A phenylalanine sits on a loop of our target, a bacterial VOC domain-containing protein, just past a strand that mixes charged and greasy side chains. That strand and loop form the site for a 75-residue helical minibinder. All the structures and binding effects here are predictions, not measurements, and they may be mistaken.

Target sequence: MRPPVAPYLTVSPAMAAIAYYVSVFGARQKAIMPAFDGVRIMHCELEINGGSVMLADAFSEFGHTRVPLPGELATASVSLEYAEAKMVDDIFAKATGLGAKGETNPVNSFWGTRVATFRDPFGHRWILNAPIA

Starting binder: SKKLKKKLKSSSKKYREVVKAGIGQQTDEELKENLKFAKEVYGQDPKKQELYENYVDIFKVYRGEEKIDEIVKKL

In the starting model, binder helices 1 and 4 flank that phenylalanine, target F36. Helix 2 reaches both loop and strand, and helix 3 lies against the strand, which runs from target R28 to P34. Each round edits the parent sequence, meaning the best binder so far.

## Round 1: K14S

Q: What happens when K14, on binder helix 2, shrinks to serine?

A: Predicted affinity falls. The lysine only grazes target M15, yet without it the binder has no reliable placement. The contacts don't explain this, though serine's weaker preference for helices might. The parent sequence stays.

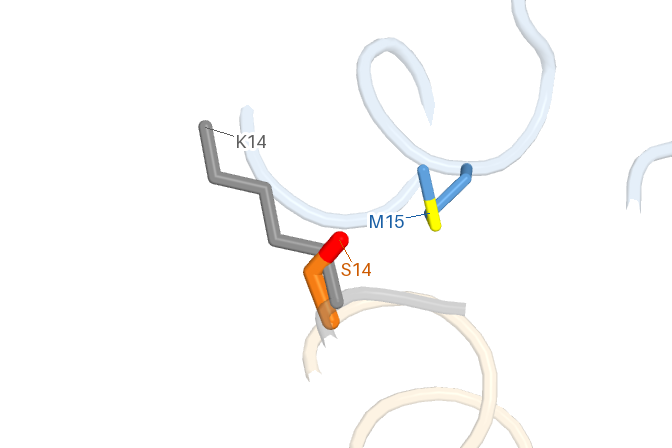
K14S beside target M15, with the old side chain in gray, the new one in orange and the target in blue. Only one of the repeated predictions is pictured each time, with dashes for its possible hydrogen bonds; the description keeps to bonds found in a majority of the models.

## Round 2: E30N

Q: How does asparagine fare in place of E30 on helix 3?

A: Predicted affinity falls sharply, and the edit is dropped. Binder E30 forms a salt bridge with target R28, despite the like charge of target E47 nearby. Asparagine is shorter and neutral, so losing that bridge is the likely reason the binding mode becomes uncertain.

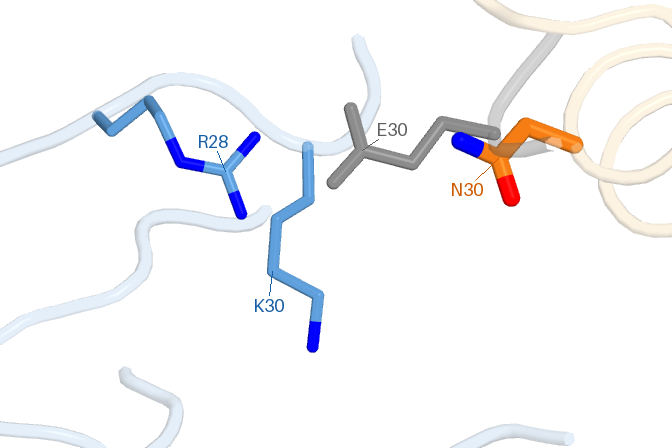
E30N with target R28 and K30.

## Round 3: L4M+Y15I+Y55L

Q: What comes of putting nonaromatic, greasy replacements on helices 1, 2 and 4?

A: A large fall in predicted affinity, with no dependable pose. In the parent sequence, which we keep, L4 touches target P34 and F36, and Y55 rests on target M33. Binder Y15 nestles among target M15, P34 and G38 through I41, and hydrogen bonds to the backbone of A35 and R40. Isoleucine's side chain can't make those bonds, although any of the three edits could contribute.

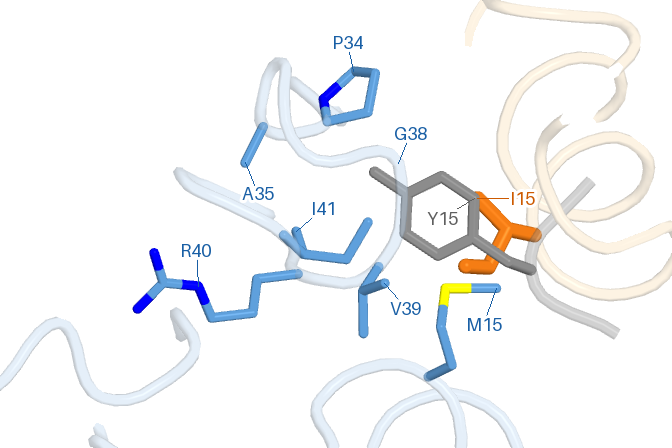
Y15I among target M15, P34, A35 and G38 through I41.

## Round 4: K7F+S11H+G22L

Q: Suppose we add bulk to helix 1, helix 2 and the loop between them?

A: Predicted affinity falls steeply, so none of these carries forward. Before the edits, binder K7 leans on target F36, S11 meets target G38, and G22 skims target Q29 and I32. Afterward the binder can't be placed with confidence. Crowding where serine and glycine sat is plausible, but no single edit can be blamed.

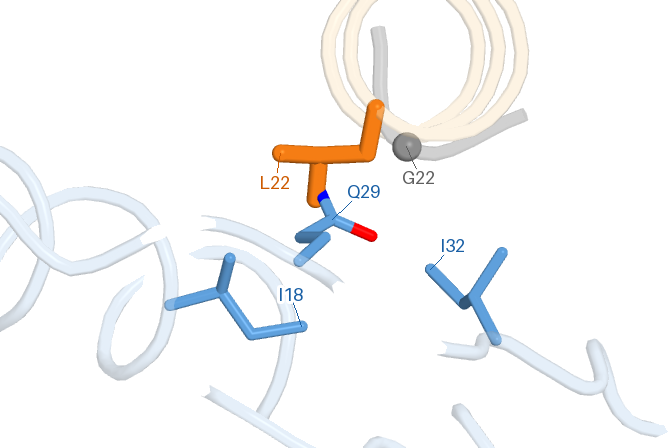
G22L, laid onto the parent sequence's pose, with target I18, Q29 and I32.

## Round 5: Y55I

Q: What if Y55 on helix 4 trades its ring for isoleucine?

A: Predicted affinity holds about level. Isoleucine packs against target M33 as tyrosine does, suggesting that a nonaromatic hydrophobic group can serve here. Elsewhere, binder K7 shifts from target F36 to D37, and binder Q26 leaves target K30. The parent sequence keeps its tyrosine.

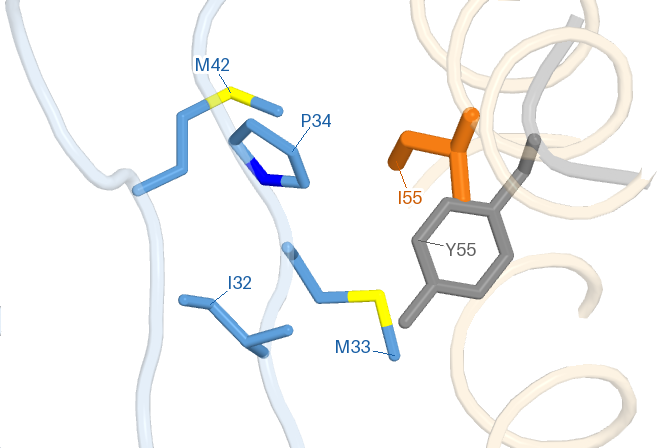
Y55I with target I32, M33, P34 and M42.

## Round 6: E30Q

Q: How does glutamine compare with glutamate at binder position 30?

A: Predicted affinity falls a long way, and E30 stays. Glutamine has nearly the same length and shape but no charge, and the variant finds no convincing pose. That points to the negative charge facing target R28 as the important feature.

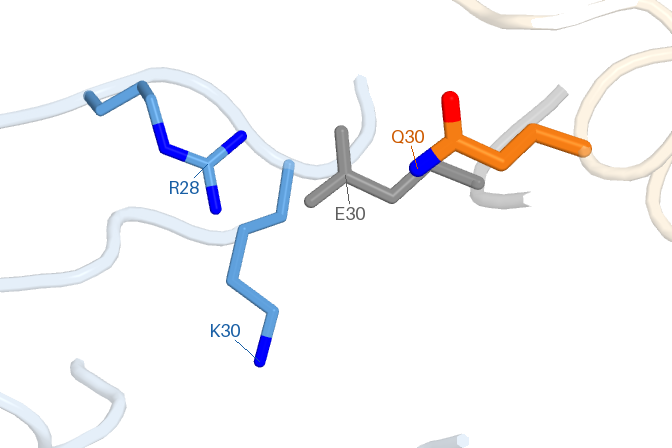
E30Q next to target R28 and K30.

## Round 7: Y15S+L51F+Y55F

Q: What do a serine on helix 2 and two phenylalanines on helix 4 do together?

A: Predicted affinity falls, the docking becomes uncertain, and the set is discarded. Binder L51 and Y55 normally touch target F36 and M33 respectively, and phenylalanine keeps both positions hydrophobic. Serine is far too short to fill Y15's place against the target loop, making it the leading suspect, though an unproven one.

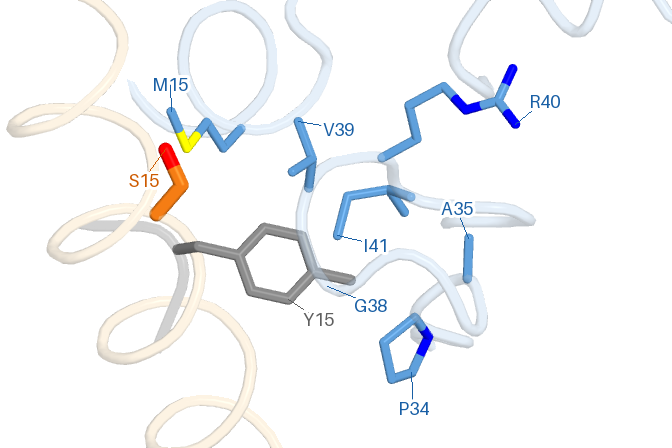
Y15S, overlaid on the parent sequence's pose, with target M15, P34, A35 and G38 through I41.

## Round 8: S11V

Q: And if S11, in the loop after helix 1, becomes valine?

A: The result is a fall in predicted affinity. Serine lies against target G38, which has no side chain, and with valine no trustworthy pose emerges. A branched, nonpolar residue may fit poorly so near the target's backbone, or may reshape the binder's loop. S11 remains.

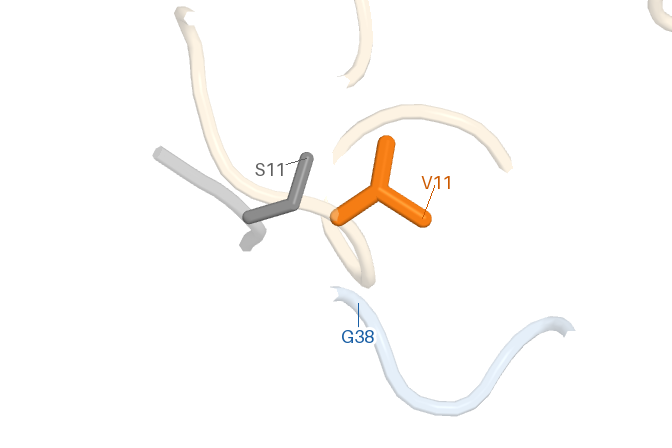
S11V beside target G38.

## Round 9: Y15M+A21L+N54K

Q: Where do methionine and leucine on helix 2, plus lysine on helix 4, take us?

A: Predicted affinity falls below that of the parent sequence, which stands. There, binder A21 brushes target Q29 and binder N54 touches target F36. The variant's placement is too uncertain to read new contacts. Methionine lacks Y15's ring and hydroxyl, a possible cause that can't be separated from the other edits.

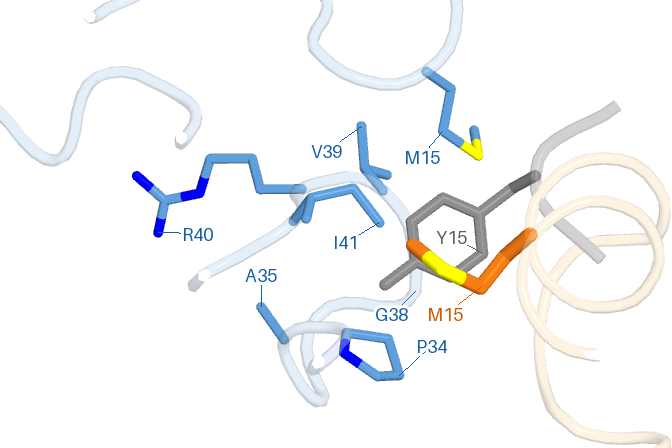
Y15M with target M15, P34, A35 and G38 through I41.

## Round 10: N54H

Q: What does histidine do at position 54 on helix 4?

A: Predicted affinity is essentially unchanged. Histidine sits against target F36 just as asparagine does, so offering that phenylalanine a ring from here seems to add little. The edit isn't kept.

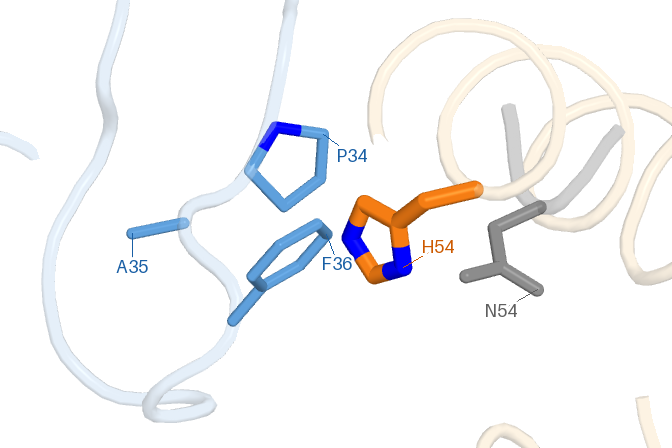
N54H near target P34, A35 and F36.

## Round 11: E33D

Q: What if the acid at position 33 on helix 3 is one carbon shorter?

A: Predicted affinity barely moves, and E33 stays. Aspartate preserves the hydrogen bond to the backbone of target M1 while giving up glutamate's packing against that residue. That packing, at the very end of the target chain, appears to count for little.

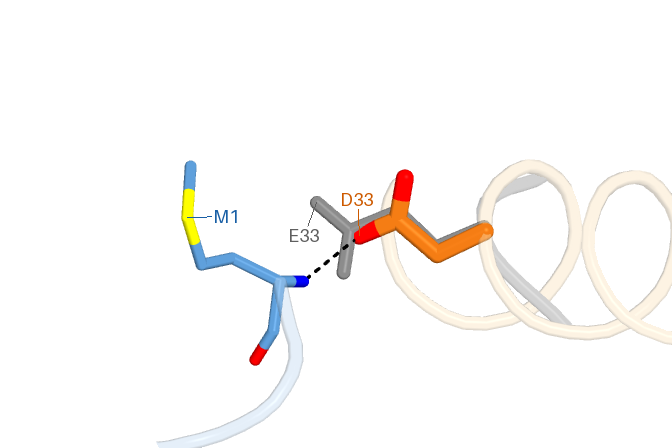
E33D with target M1.

## Round 12: L8Y

Q: How does the binder respond to tyrosine in place of L8 on helix 1?

A: Predicted affinity rises, and L8Y joins the parent sequence. Leucine has no consistent contact with the target, and tyrosine only grazes target F36. Meanwhile, binder F37 gains packing against target M33, and binder I23 loses target I32. So light a touch hardly explains the gain, which may instead reflect how the helices settle.

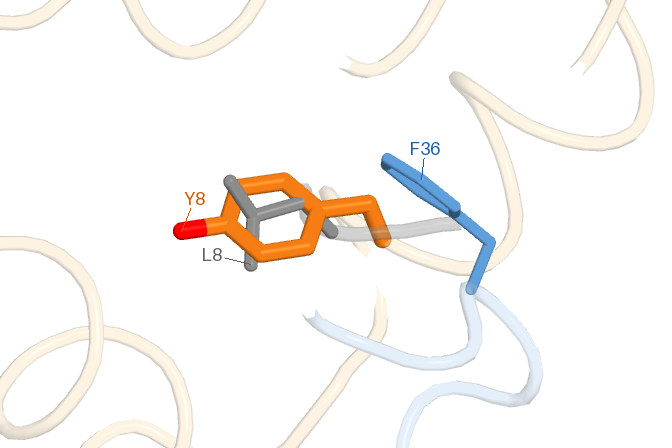
L8Y beside target F36.

## Round 13: Y15F+E30D+N54D

Q: What follows from removing Y15's hydroxyl and placing aspartates on helices 3 and 4?

A: Predicted affinity falls, so the trio is set aside. Binder F15 still touches target P34 and I41, but loses the backbone hydrogen bonds and the rest of tyrosine's packing. Binder D30 keeps the salt bridge to target R28 and touches target K30, while binder D54 lets go of target F36. Among other shifts, binder E33 loses its bond to target M1. The missing hydroxyl is a tempting explanation, but it isn't tested alone.

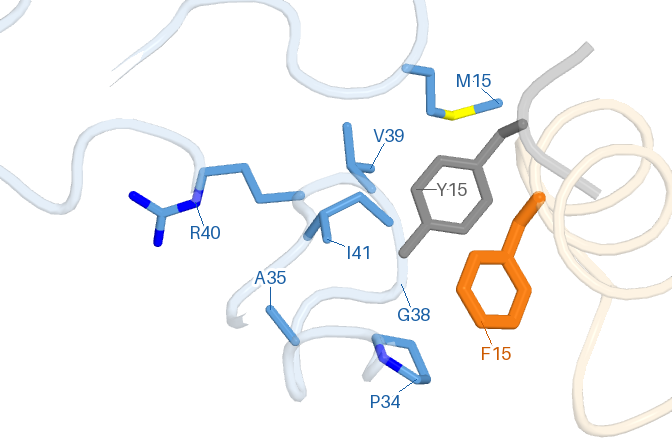
Y15F among target M15, P34, A35 and G38 through I41.

## Round 14: Q26M

Q: What about methionine for Q26, in the loop between helices 2 and 3?

A: This brings a rise in predicted affinity, and Q26M is carried forward. Glutamine lies against target K30, whereas methionine packs against target A31, whose methyl group plausibly suits a nonpolar partner. Neighbors may help too: binder I23 regains target I32, and binder Q25 now touches and hydrogen bonds to target R28.

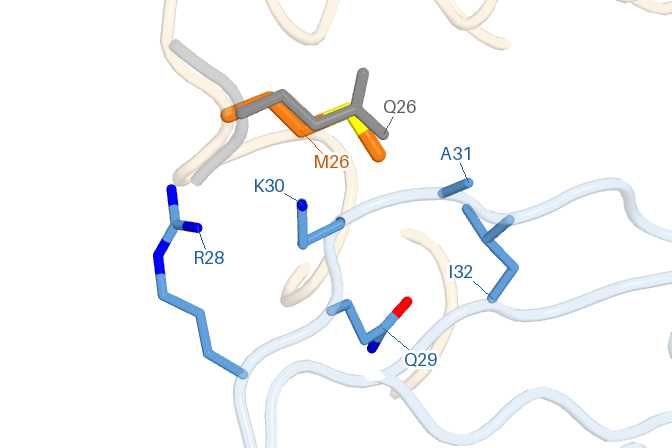
Q26M with target R28 through I32.

## Round 15: F37Y+N54D+V61L

Q: How does an added hydroxyl on helix 3 combine with aspartate and leucine on helix 4?

A: Predicted affinity rises, and all three edits enter the parent sequence. Binder Y37 covers target M33 and H43 just as phenylalanine does. Binder D54 gives up target F36, and position 61 makes no lasting target contact before or after. Elsewhere, binder K7 picks up target F36 and D37, while binder I23 loses target I32 and binder Q25 loses its hydrogen bond to target R28. These trades don't clearly explain the rise or single out an edit.

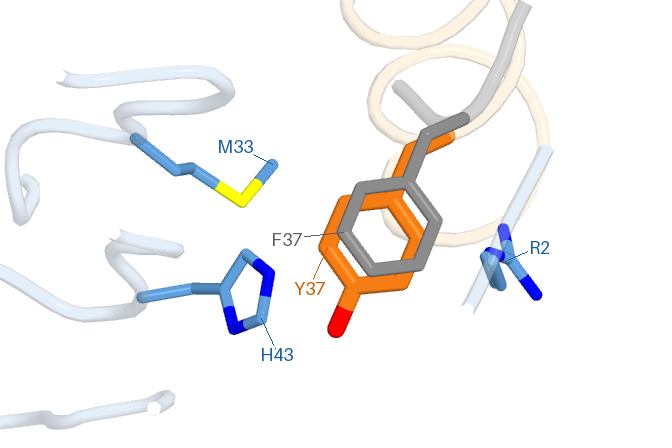
F37Y with target R2, M33 and H43.

## Round 16: Q25R

Q: What happens with arginine in place of Q25, at the end of helix 2?

A: Predicted affinity falls, and Q25 is retained. Glutamine packs against target R28 and hydrogen bonds to the backbone of target Q29. Arginine loses that bond and scarcely reaches R28, perhaps because the two positive charges repel.

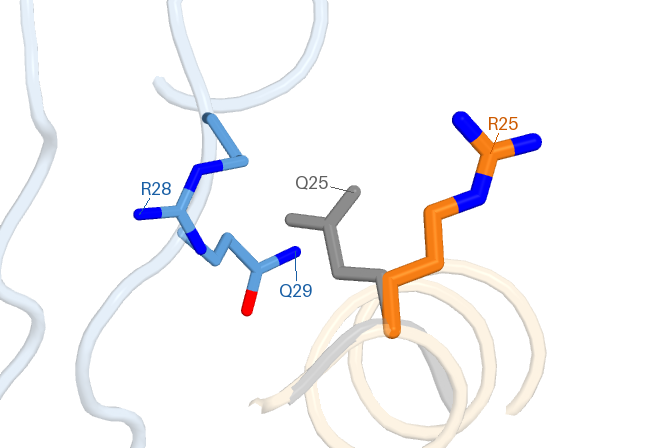
Q25R beside target R28 and Q29.

## Round 17: Y8M+Y15E+E30Q

Q: Suppose two binder tyrosines become methionine and glutamate, while E30 turns neutral?

A: Predicted affinity falls heavily, leaving no credible pose, and the parent sequence is unchanged. Binder Y8 by now only skims target G38. Y15E puts a charge where a ring lay against the target loop, and E30Q removes the salt bridge to target R28. E30Q alone causes a large fall in round 6, so it may be enough here.

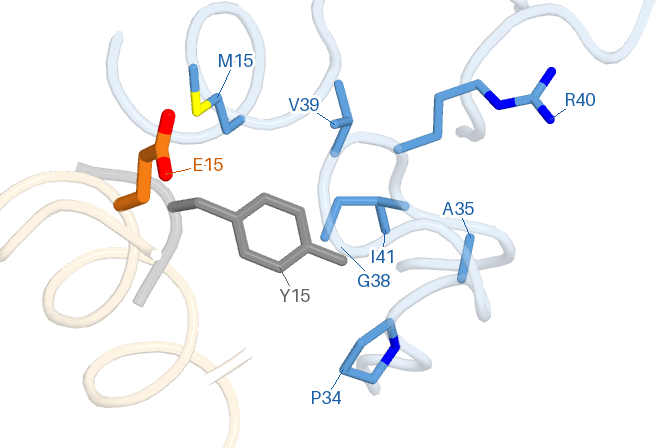
Y15E, superimposed on the parent sequence's pose, with target M15, P34, A35 and G38 through I41.

## Round 18: E30K

Q: What does reversing the charge at binder position 30 do?

A: There is a steep fall in predicted affinity, and the edit is rejected. Glutamate pairs with target R28 and now also rests against target K30. Lysine would bring a positive charge up to both, which probably explains why the binder has no clear placement.

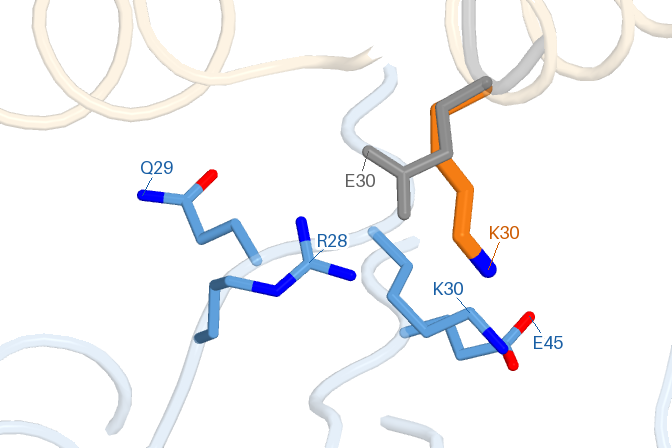
E30K with target R28, Q29, K30 and E45.

## Round 19: E30Y

Q: And an aromatic ring at that same position on helix 3?

A: Predicted affinity falls far below that of the parent sequence, so E30 stays. Tyrosine can stack against arginine in other settings, but no reliable pose appears here. A ring seems a poor substitute for the salt bridge to target R28.

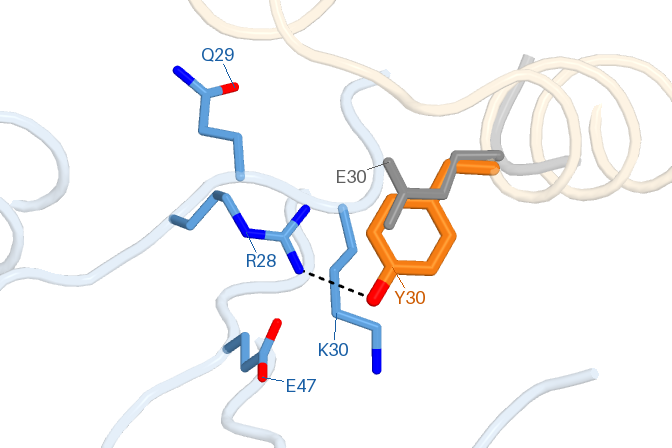
E30Y with target R28, Q29, K30 and E47.

## The final design

The best design comes from round 15 and carries L8Y+Q26M+F37Y+N54D+V61L. Its predicted affinity is far above that of the starting binder, and its interface is modelled with confidence.

Final binder: SKKLKKKYKSSSKKYREVVKAGIGQMTDEELKENLKYAKEVYGQDPKKQELYEDYVDIFKLYRGEEKIDEIVKKL

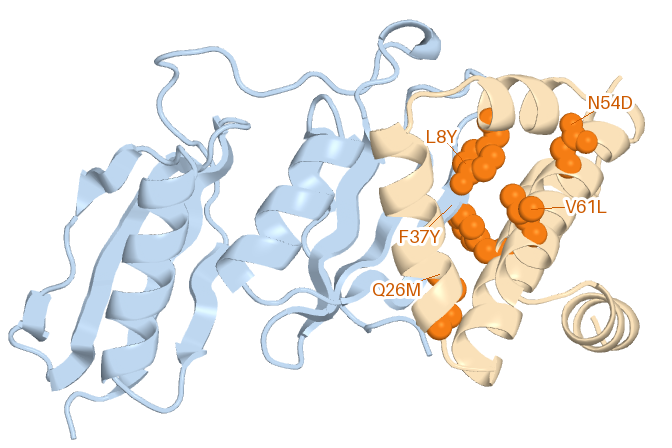
The final complex, with the target in pale blue, the binder in pale orange and side chains that differ from the start as orange spheres.

## What this target wants

The predictions most clearly favor an acid at binder position 30, facing target R28. Neutral and positive replacements all bring large falls in predicted affinity. Aspartate keeps the bridge but appears only in a losing combination, so glutamate is the supported choice.

They also favor tyrosine at binder position 15, with a ring to lie against the target loop and a hydroxyl suited to bonding its backbone. Every variant lacking it does worse, though each carries other edits too.

Along the target strand, the favored binder combines backbone hydrogen bonds from V18, Q25, N34 and Y55 with hydrophobic packing. Binder M26 meets target A31, and binder Y37, V41, Y42 and Y55 gather around target M33. Binder L4 and K7 cover target F36, and tyrosine is preferred to leucine at binder position 8 despite little direct contact.

The models tolerate E33D, N54H and Y55I. They argue against arginine at binder position 25, valine at 11 and serine at 14, and above all against giving up the negative charge at 30.